Interviewer: The target is a copper-binding protein from Pseudomonadota: MKAIMKSVVCASLLLSSSMVWSAGDLAQRPERLQPIELGKLTETELLDYYMQPKEYTFVTGQSYRLKIQASGLKEYAFRAPDFFESIYIRKIEAGGVEIKGVGLSELEFEDVGEAEIFFVPVRAGEFPFYVKGHEERGMAGVFKVE

The starting minibinder is: PPPPGLTGAEARRARRKERRRKRQQRRNLRISREMLAKARELLEEALAAQAAGEDVTDEDIAEIRRMIRKAQRSIARLEAMP

The two are predicted to dock like this:
Amino acid sequence: MKAIMKSVVCASLLLSSSMVWSAGDLAQRPERLQPIELGKLTETELLDYYMQPKEYTFVTGQSYRLKIQASGLKEYAFRAPDFFESIYIRKIEAGGVEIKGVGLSELEFEDVGEAEIFFVPVRAGEFPFYVKGHEERGMAGVFKVE
Amino acid sequence: PPPPGLTGAEARRARRKERRRKRQQRRNLRISREMLAKARELLEEALAAQAAGEDVTDEDIAEIRRMIRKAQRSIARLEAMP
């Protein structure tokens, strides 16, 4: 007779093994971040004001890569003007193109697609990000840089 | 013997980028087709609910119809890409 064990514990814990990156190793190993999702299709719903995650924490001098993924449920104008002024953008990849040597004010997604920003934060602070015109619907978050 | 190395590495890099672009295109087509299918199901449900007297407005219906048209345009654009 088996005990009833169905734990679906997925768990997992993780152990992040200790990842110590030196501050001088800026360009070689960008940390891959959880993508920002703009709009979400679930099995039963079309969530056109969905945005997650709403918070990130970065360390100055560390290299990162962040994808922003638009579902196509709406047009999304992603903005983080103070953050974009506080980082060094190494490149942006979108649609098979690499874009280098740029400042950034807005990423507008008219359709399903994604963009990936490769960057190094150079100034500590807390910097809002949001989808223009949908902040009150919950499409707002914060980049924290230490 | 193959030609000197610069063209080989460049060609391999170009092929990897093209494969990534096509995977992204296939994923975007799948998402758009799923959006279309779900929005059509939602439209049928919303129309039936409205006809049954539930609180579904004409603007709710219009919004679902806009989602359907947007998904159709996305699919057409993605299918036309090389």

All structures and outcomes discussed here are a model's predictions, unverified by measurement.

What is your verdict on the binder mutation S32A?

Designer: Unfavourable; predicted binding goes down. Ser32, on helix 1, only grazes the target's Val112, and alanine makes no lasting contact. The binder's Lys38 gains a backbone hydrogen bond to target Glu43, so the contacts don't readily explain the drop.

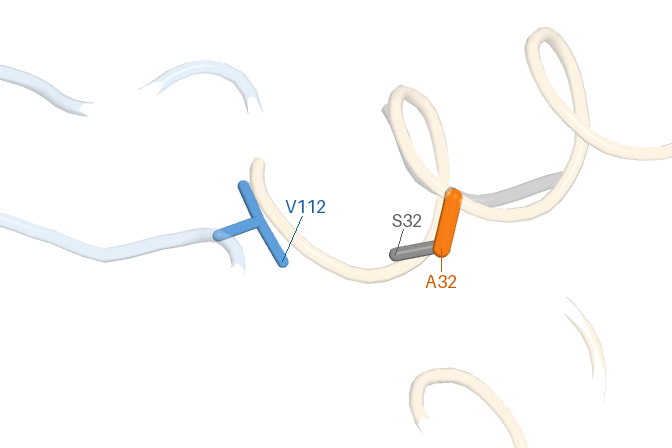
S32A beside target Val112, with the old side chain gray, the new one orange and target residues blue. Dashes in these pictures mark polar contacts in a single prediction; the text goes by what most predictions agree on, which may be fewer bonds.

Interviewer: How does S74K stack up against the parent sequence?

Designer: Far behind it in predicted binding. Ser74, on helix 2, hydrogen-bonds to the target's Asp111, and the lysine mutant cannot be placed reliably. Lysine's charge complements aspartate, but there may be room only for a short side chain.

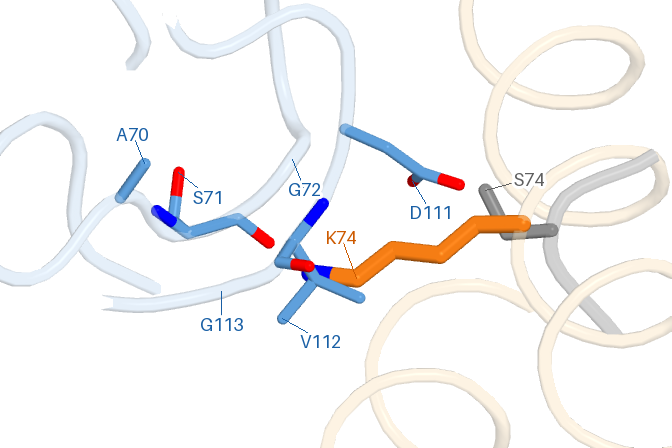
S74K overlaid on the parent's pose, near target Asp111 and Val112.

Interviewer: How does binding shift, if at all, with M67W?

Designer: It shifts sharply upward in the model, and this mutant becomes the parent sequence. Met67, on helix 2, rests against the target's Leu46. Tryptophan keeps that contact and reaches target Asp48, while the binder's Lys70 settles against target Gly72. The broad ring probably covers this loop surface more fully.

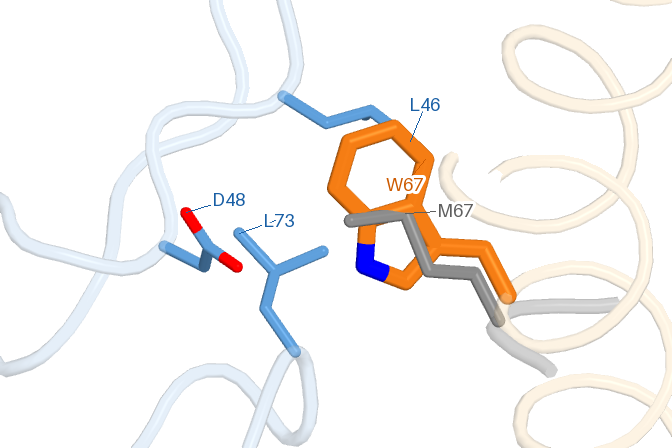
M67W with target Leu46, Asp48 and Leu73.

Interviewer: Should I expect K38I to leave binding intact, or change it?

Designer: Expect a large change for the worse. Lys38, on helix 1, lies against the target's Leu46 and hydrogen-bonds to the backbone of its Thr42. Isoleucine cannot make that bond, which may contribute here, but the mutant's placement is too uncertain to tell.

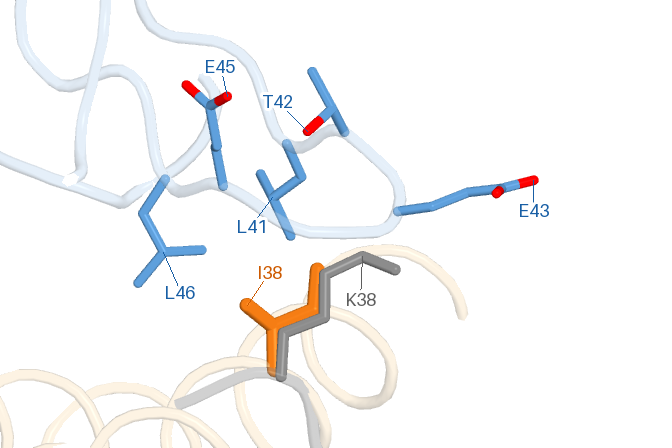
K38I with target Thr42, Glu43 and Leu46.

Interviewer: Is binding preserved, improved or reduced following N28L?

Designer: Greatly reduced, by prediction. Asn28, on helix 1, touches the target's Val112, and leucine adds its Gly113. Nearby, the binder's Arg27 gains a salt bridge to target Glu114 but approaches the like-charged target Lys67. Farther off, the binder's Lys38 and Lys70 lose backbone hydrogen bonds to target Thr42 and Gly72. The local gains may cost the fit elsewhere.

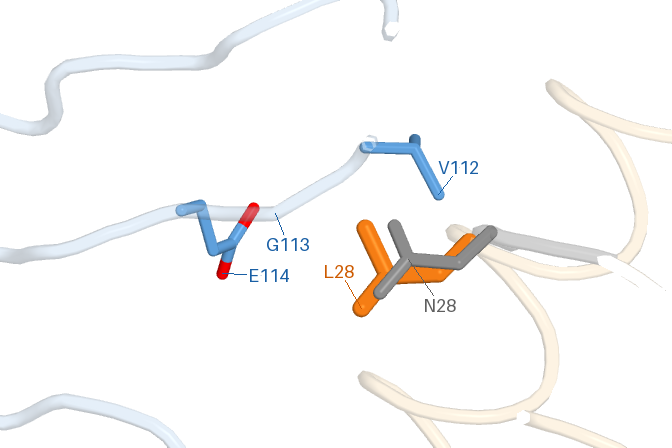
N28L with target Val112, Gly113 and Glu114.

Interviewer: Does Q24M with I31A enhance binding?

Designer: No, modelled binding falls steeply, and no dependable arrangement emerges. On helix 1, Gln24 hydrogen-bonds to the target's Glu114 and Ile31 leans on its Val112. The mutations remove a polar group and hydrophobic bulk together, so either could be responsible.

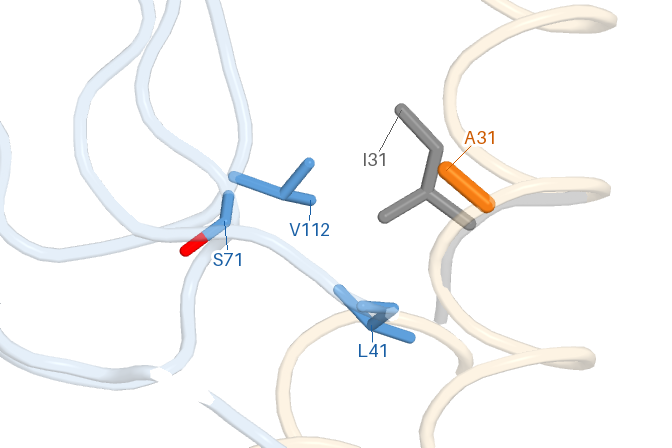
I31A overlaid on the parent's pose, near target Leu41, Ser71 and Val112.

Interviewer: What verdict would you give R20E with L42F?

Designer: Strongly unfavourable; predicted binding goes down. Both sit on helix 1. Arg20 brushes the target's Glu93, whereas glutamate holds no contact and may be repelled. Phe42 extends leucine's contact with target Leu46 to Thr44 and Glu45, but the binder shifts and its Lys70 leaves target Leu73. The two mutations' effects can't be separated.

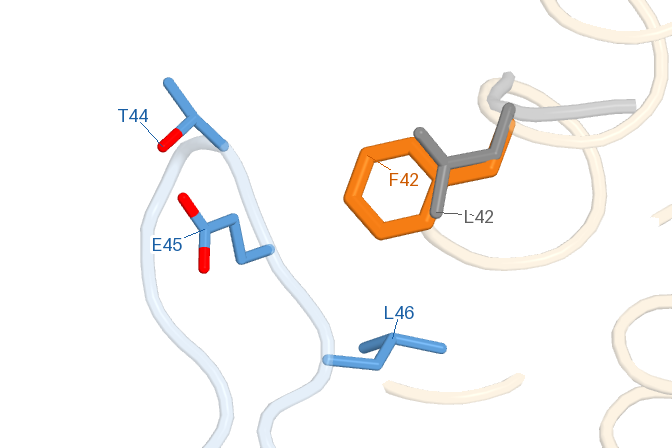
L42F with target Thr44, Glu45 and Leu46.

Interviewer: How does I31M compare with the parent sequence?

Designer: Behind it in computed binding. Methionine keeps isoleucine's contact with the target's Val112 and adds its Ser71. The extra reach doesn't pay, perhaps because a stiffer, branched side chain fits the valine better.

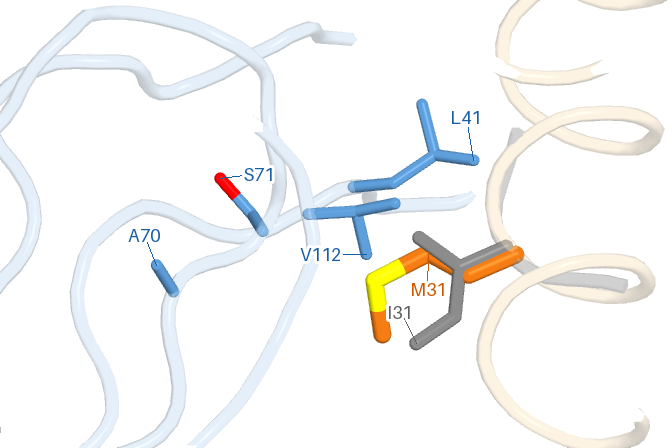
I31M with target Ser71 and Val112.

Interviewer: Does binding shift with Q24E and K70R together?

Designer: It shifts upward in the prediction, and both enter the parent sequence. On helix 2, Arg70 keeps lysine's hydrogen bonds to the target backbone at Gly72 and Glu110 and adds one at Lys74, while giving up the salt bridge to target Asp111. Its forked tip is well suited to bridging backbone carbonyls.

Glu24 still touches target Glu114, but a hydrogen bond gives way to neighbouring like charges. The binder's Arg27 also gains contact with target Gln69. Arg70 looks the likelier benefit, though neither mutation appears alone.

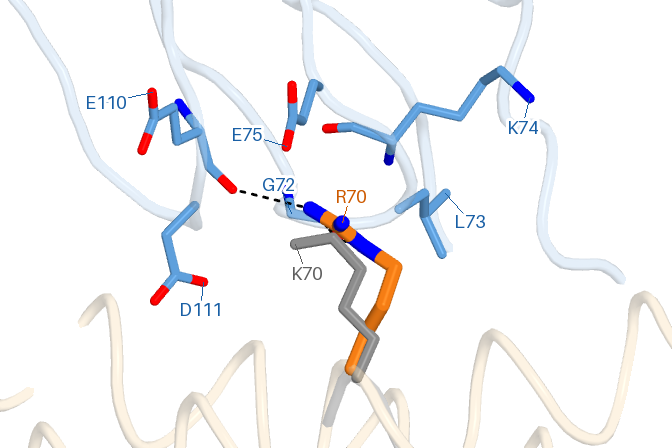
K70R with target Gly72, Lys74, Glu110 and Asp111.

Interviewer: Would R23D with W67M leave binding intact, or change it?

Designer: Change it, much for the worse in the model. Position 23, on helix 1, has no stable target contact either way. Trp67 now lies against the target's Leu46, Asp48 and Leu73 and hydrogen-bonds to the Leu73 backbone. Methionine retains only Leu46, which the binder's Leu42 stops touching. Losing the ring is the probable cause, given its earlier benefit.

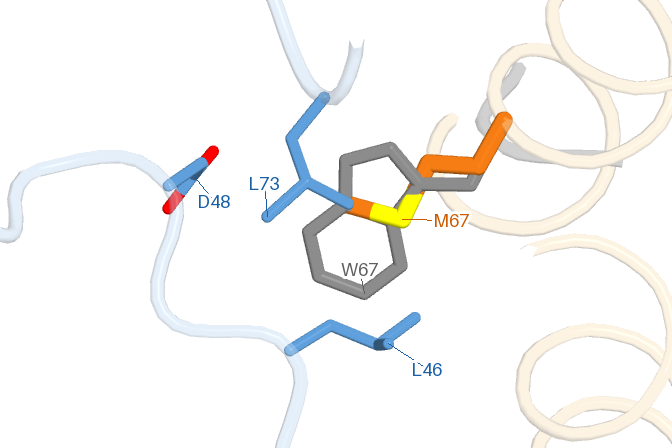
W67M with target Leu46, Asp48 and Leu73.

Interviewer: On the current parent sequence, does K38I preserve, improve or reduce binding?

Designer: It greatly reduces predicted binding again. Here Lys38 touches the target's Leu46 and bonds to the backbone of its Glu43. With isoleucine, the model finds no convincing complex, leaving no new contacts to interpret.

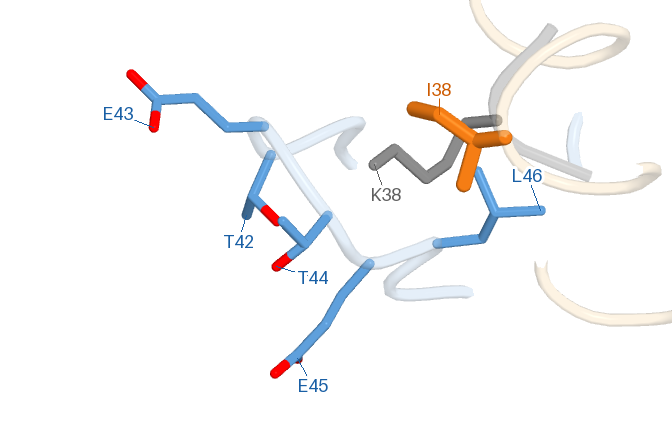
K38I beside the target loop from Thr42 to Leu46.

Interviewer: Does R20F with R77K enhance binding?

Designer: No, computed binding drops heavily, and the binder's position becomes uncertain. Arg20 forms salt bridges with Glu93 and Glu116 on the target's strands, which phenylalanine cannot do. Arg77, on helix 2, pairs with target Asp111; lysine keeps the charge but has less reach. Either mutation could hurt.

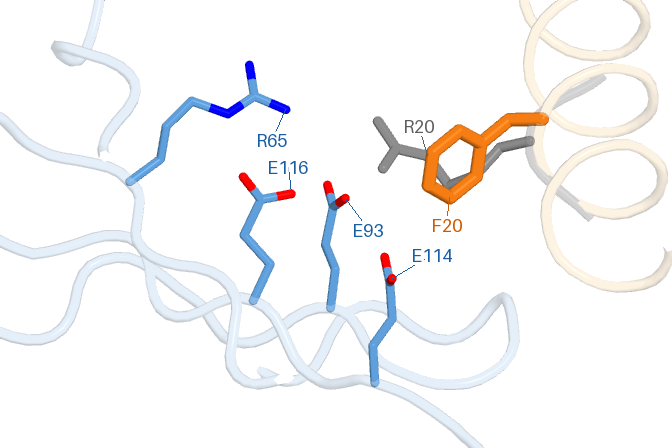
R20F overlaid on the parent's pose, near target Arg65, Glu93, Glu114 and Glu116.

Interviewer: What is the verdict on E34F with M35W?

Designer: Very unfavourable; modelled binding goes down, with no trustworthy placement. On helix 1, Glu34 skims the target's Leu41, and Met35 nestles against its Gly72 and Leu73. Two adjacent aromatic rings may crowd these loops.

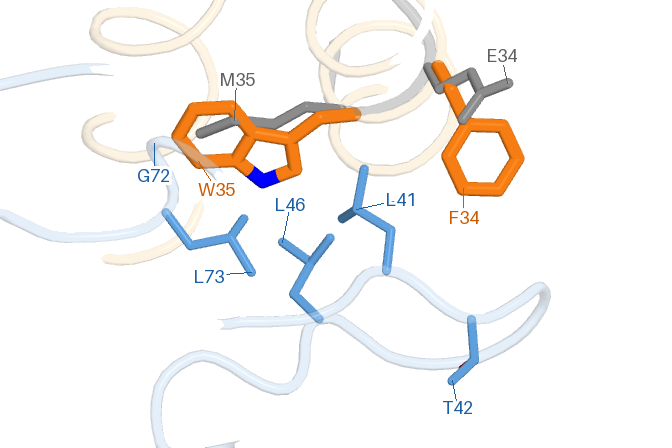
E34F and M35W with target Leu41, Gly72 and Leu73.

Interviewer: Where does L42M with R70W stand against the parent sequence?

Designer: Far behind in predicted binding, and its docking is unresolved. Leu42 rests on the target's Leu46, which methionine might also manage. Tryptophan cannot reproduce Arg70's network of bonds to the target backbone, so I suspect that mutation more, without proof.

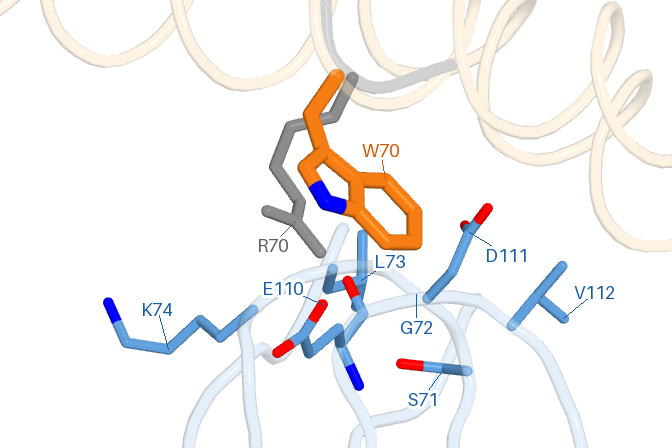
R70W overlaid on the parent's pose, near target Gly72, Lys74 and Glu110.

Interviewer: Which way, if any, does W67Q shift binding?

Designer: Steeply downward, the model predicts. Glutamine only grazes the target's Leu46, Asp48 and Leu73, and the backbone hydrogen bond to Leu73 disappears. Glutamine can donate hydrogen bonds too, so the ring's size and shape seem to matter.

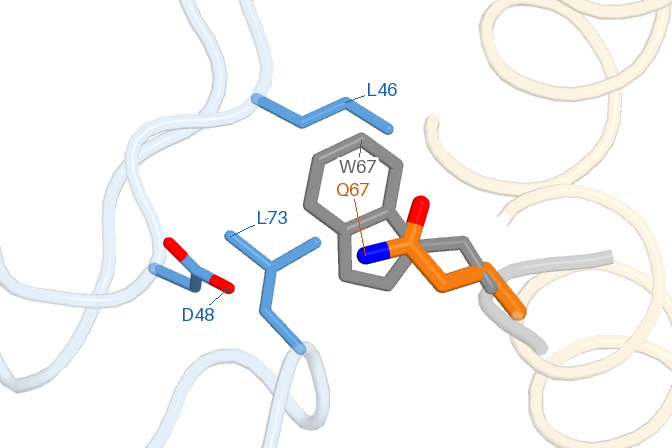
W67Q with target Leu46, Asp48 and Leu73.

Interviewer: Should I expect R27T with W67F to change binding?

Designer: Yes, expect it to be much worse, with no reliable bound structure. Threonine is probably too short to keep Arg27's hydrogen bond to the target's Gln69. Phenylalanine is aromatic but lacks the ring NH that Trp67 offers the backbone of target Leu73. Both losses may count.

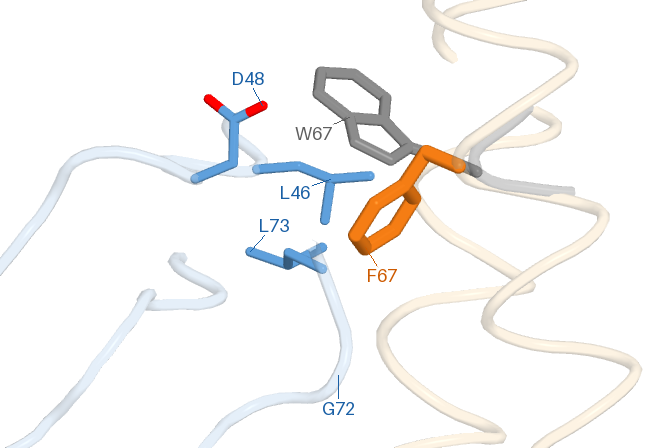
W67F overlaid on the parent's pose, near target Leu46, Asp48 and Leu73.

Interviewer: Is binding preserved, improved or reduced following K38I with E45Q?

Designer: Improved, by prediction, and both mutations are carried forward. Ile38 gives up lysine's backbone bond to target Glu43 but keeps the target's Leu46 and adds its Leu41, Thr44 and Glu45. The binder's Met35 also reaches that Leu46.

K38I alone does badly on this same parent sequence, so E45Q makes the difference, although the binder's position 45, on helix 1, has no persistent contact before or after. Removing a negative charge may ease the approach to this acidic loop, but the contacts don't establish that.

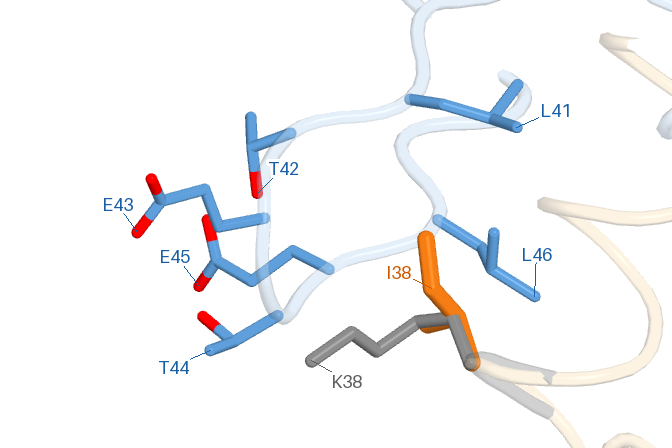
K38I with target Leu41, Thr44, Glu45 and Leu46.

Interviewer: Does E34K with L78D enhance binding?

Designer: No, predicted binding is far weaker, and the complex is poorly defined. Glu34 now rests against the target's Leu41, while Leu78, on helix 2, lightly meets its Val112. Reversing the first residue's charge or putting aspartate beside a hydrophobic valine could each be costly.

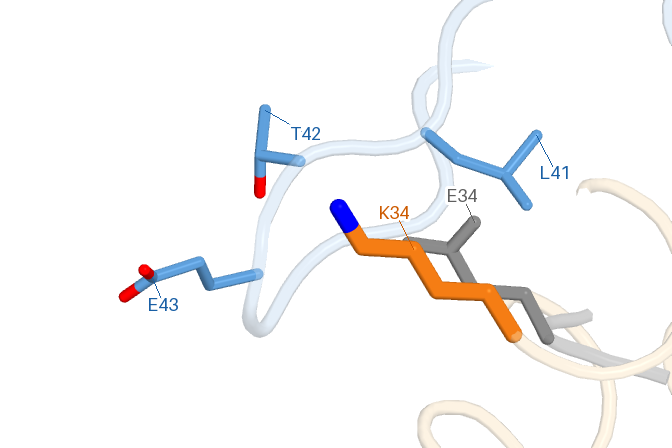
E34K overlaid on the parent's pose, near target Leu41, Thr42 and Glu43.

Interviewer: Which design is best overall?

Designer: The one carrying Q24E, K38I, E45Q, M67W and K70R. Its interface is confidently modelled, and its predicted binding is far better than the starting design's.

Its sequence is: PPPPGLTGAEARRARRKERRRKREQRRNLRISREMLAIARELLEQALAAQAAGEDVTDEDIAEIRRWIRRAQRSIARLEAMP

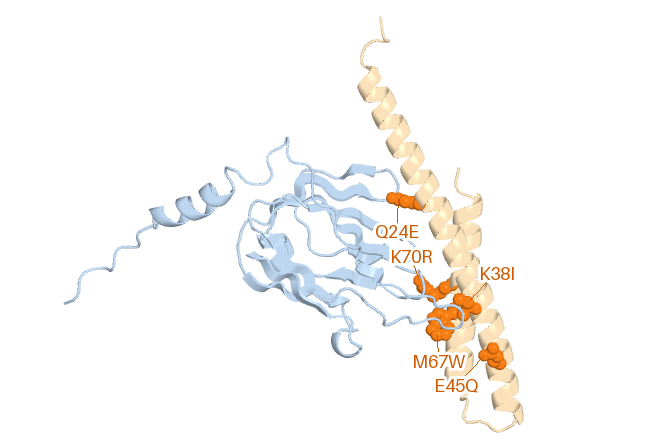
The final complex, with the target pale blue, the binder pale orange and side chains that differ from the start as orange spheres.

Interviewer: What does this target want from a binder?

Designer: On helix 2, the predictions most clearly favour tryptophan at 67, covering target Leu46 and bonding to the backbone of its Leu73. They also favour a small hydrogen-bonding serine at 74 beside target Asp111. Arg70 against the target backbone and Arg77 at that aspartate look useful, though their support comes from paired mutations.

On helix 1, the favoured design sets Arg20 against the target's glutamates, Arg27 against its Gln69, and Asn28 and Ile31 against its Val112. The binder's hydrophobic Met35, Ile38 and Leu42 gather around target Leu46, with Ile38 favoured only alongside Gln45.

The predictions argue against shrinking the binder's residue 67, or placing lysine at 74, leucine at 28 or methionine at 31. More tentatively, they discourage removing the positive charge at 20 or adding aromatic bulk at 34, 35, 42 or 70. Extra contact at one position is no guarantee of a better fit overall.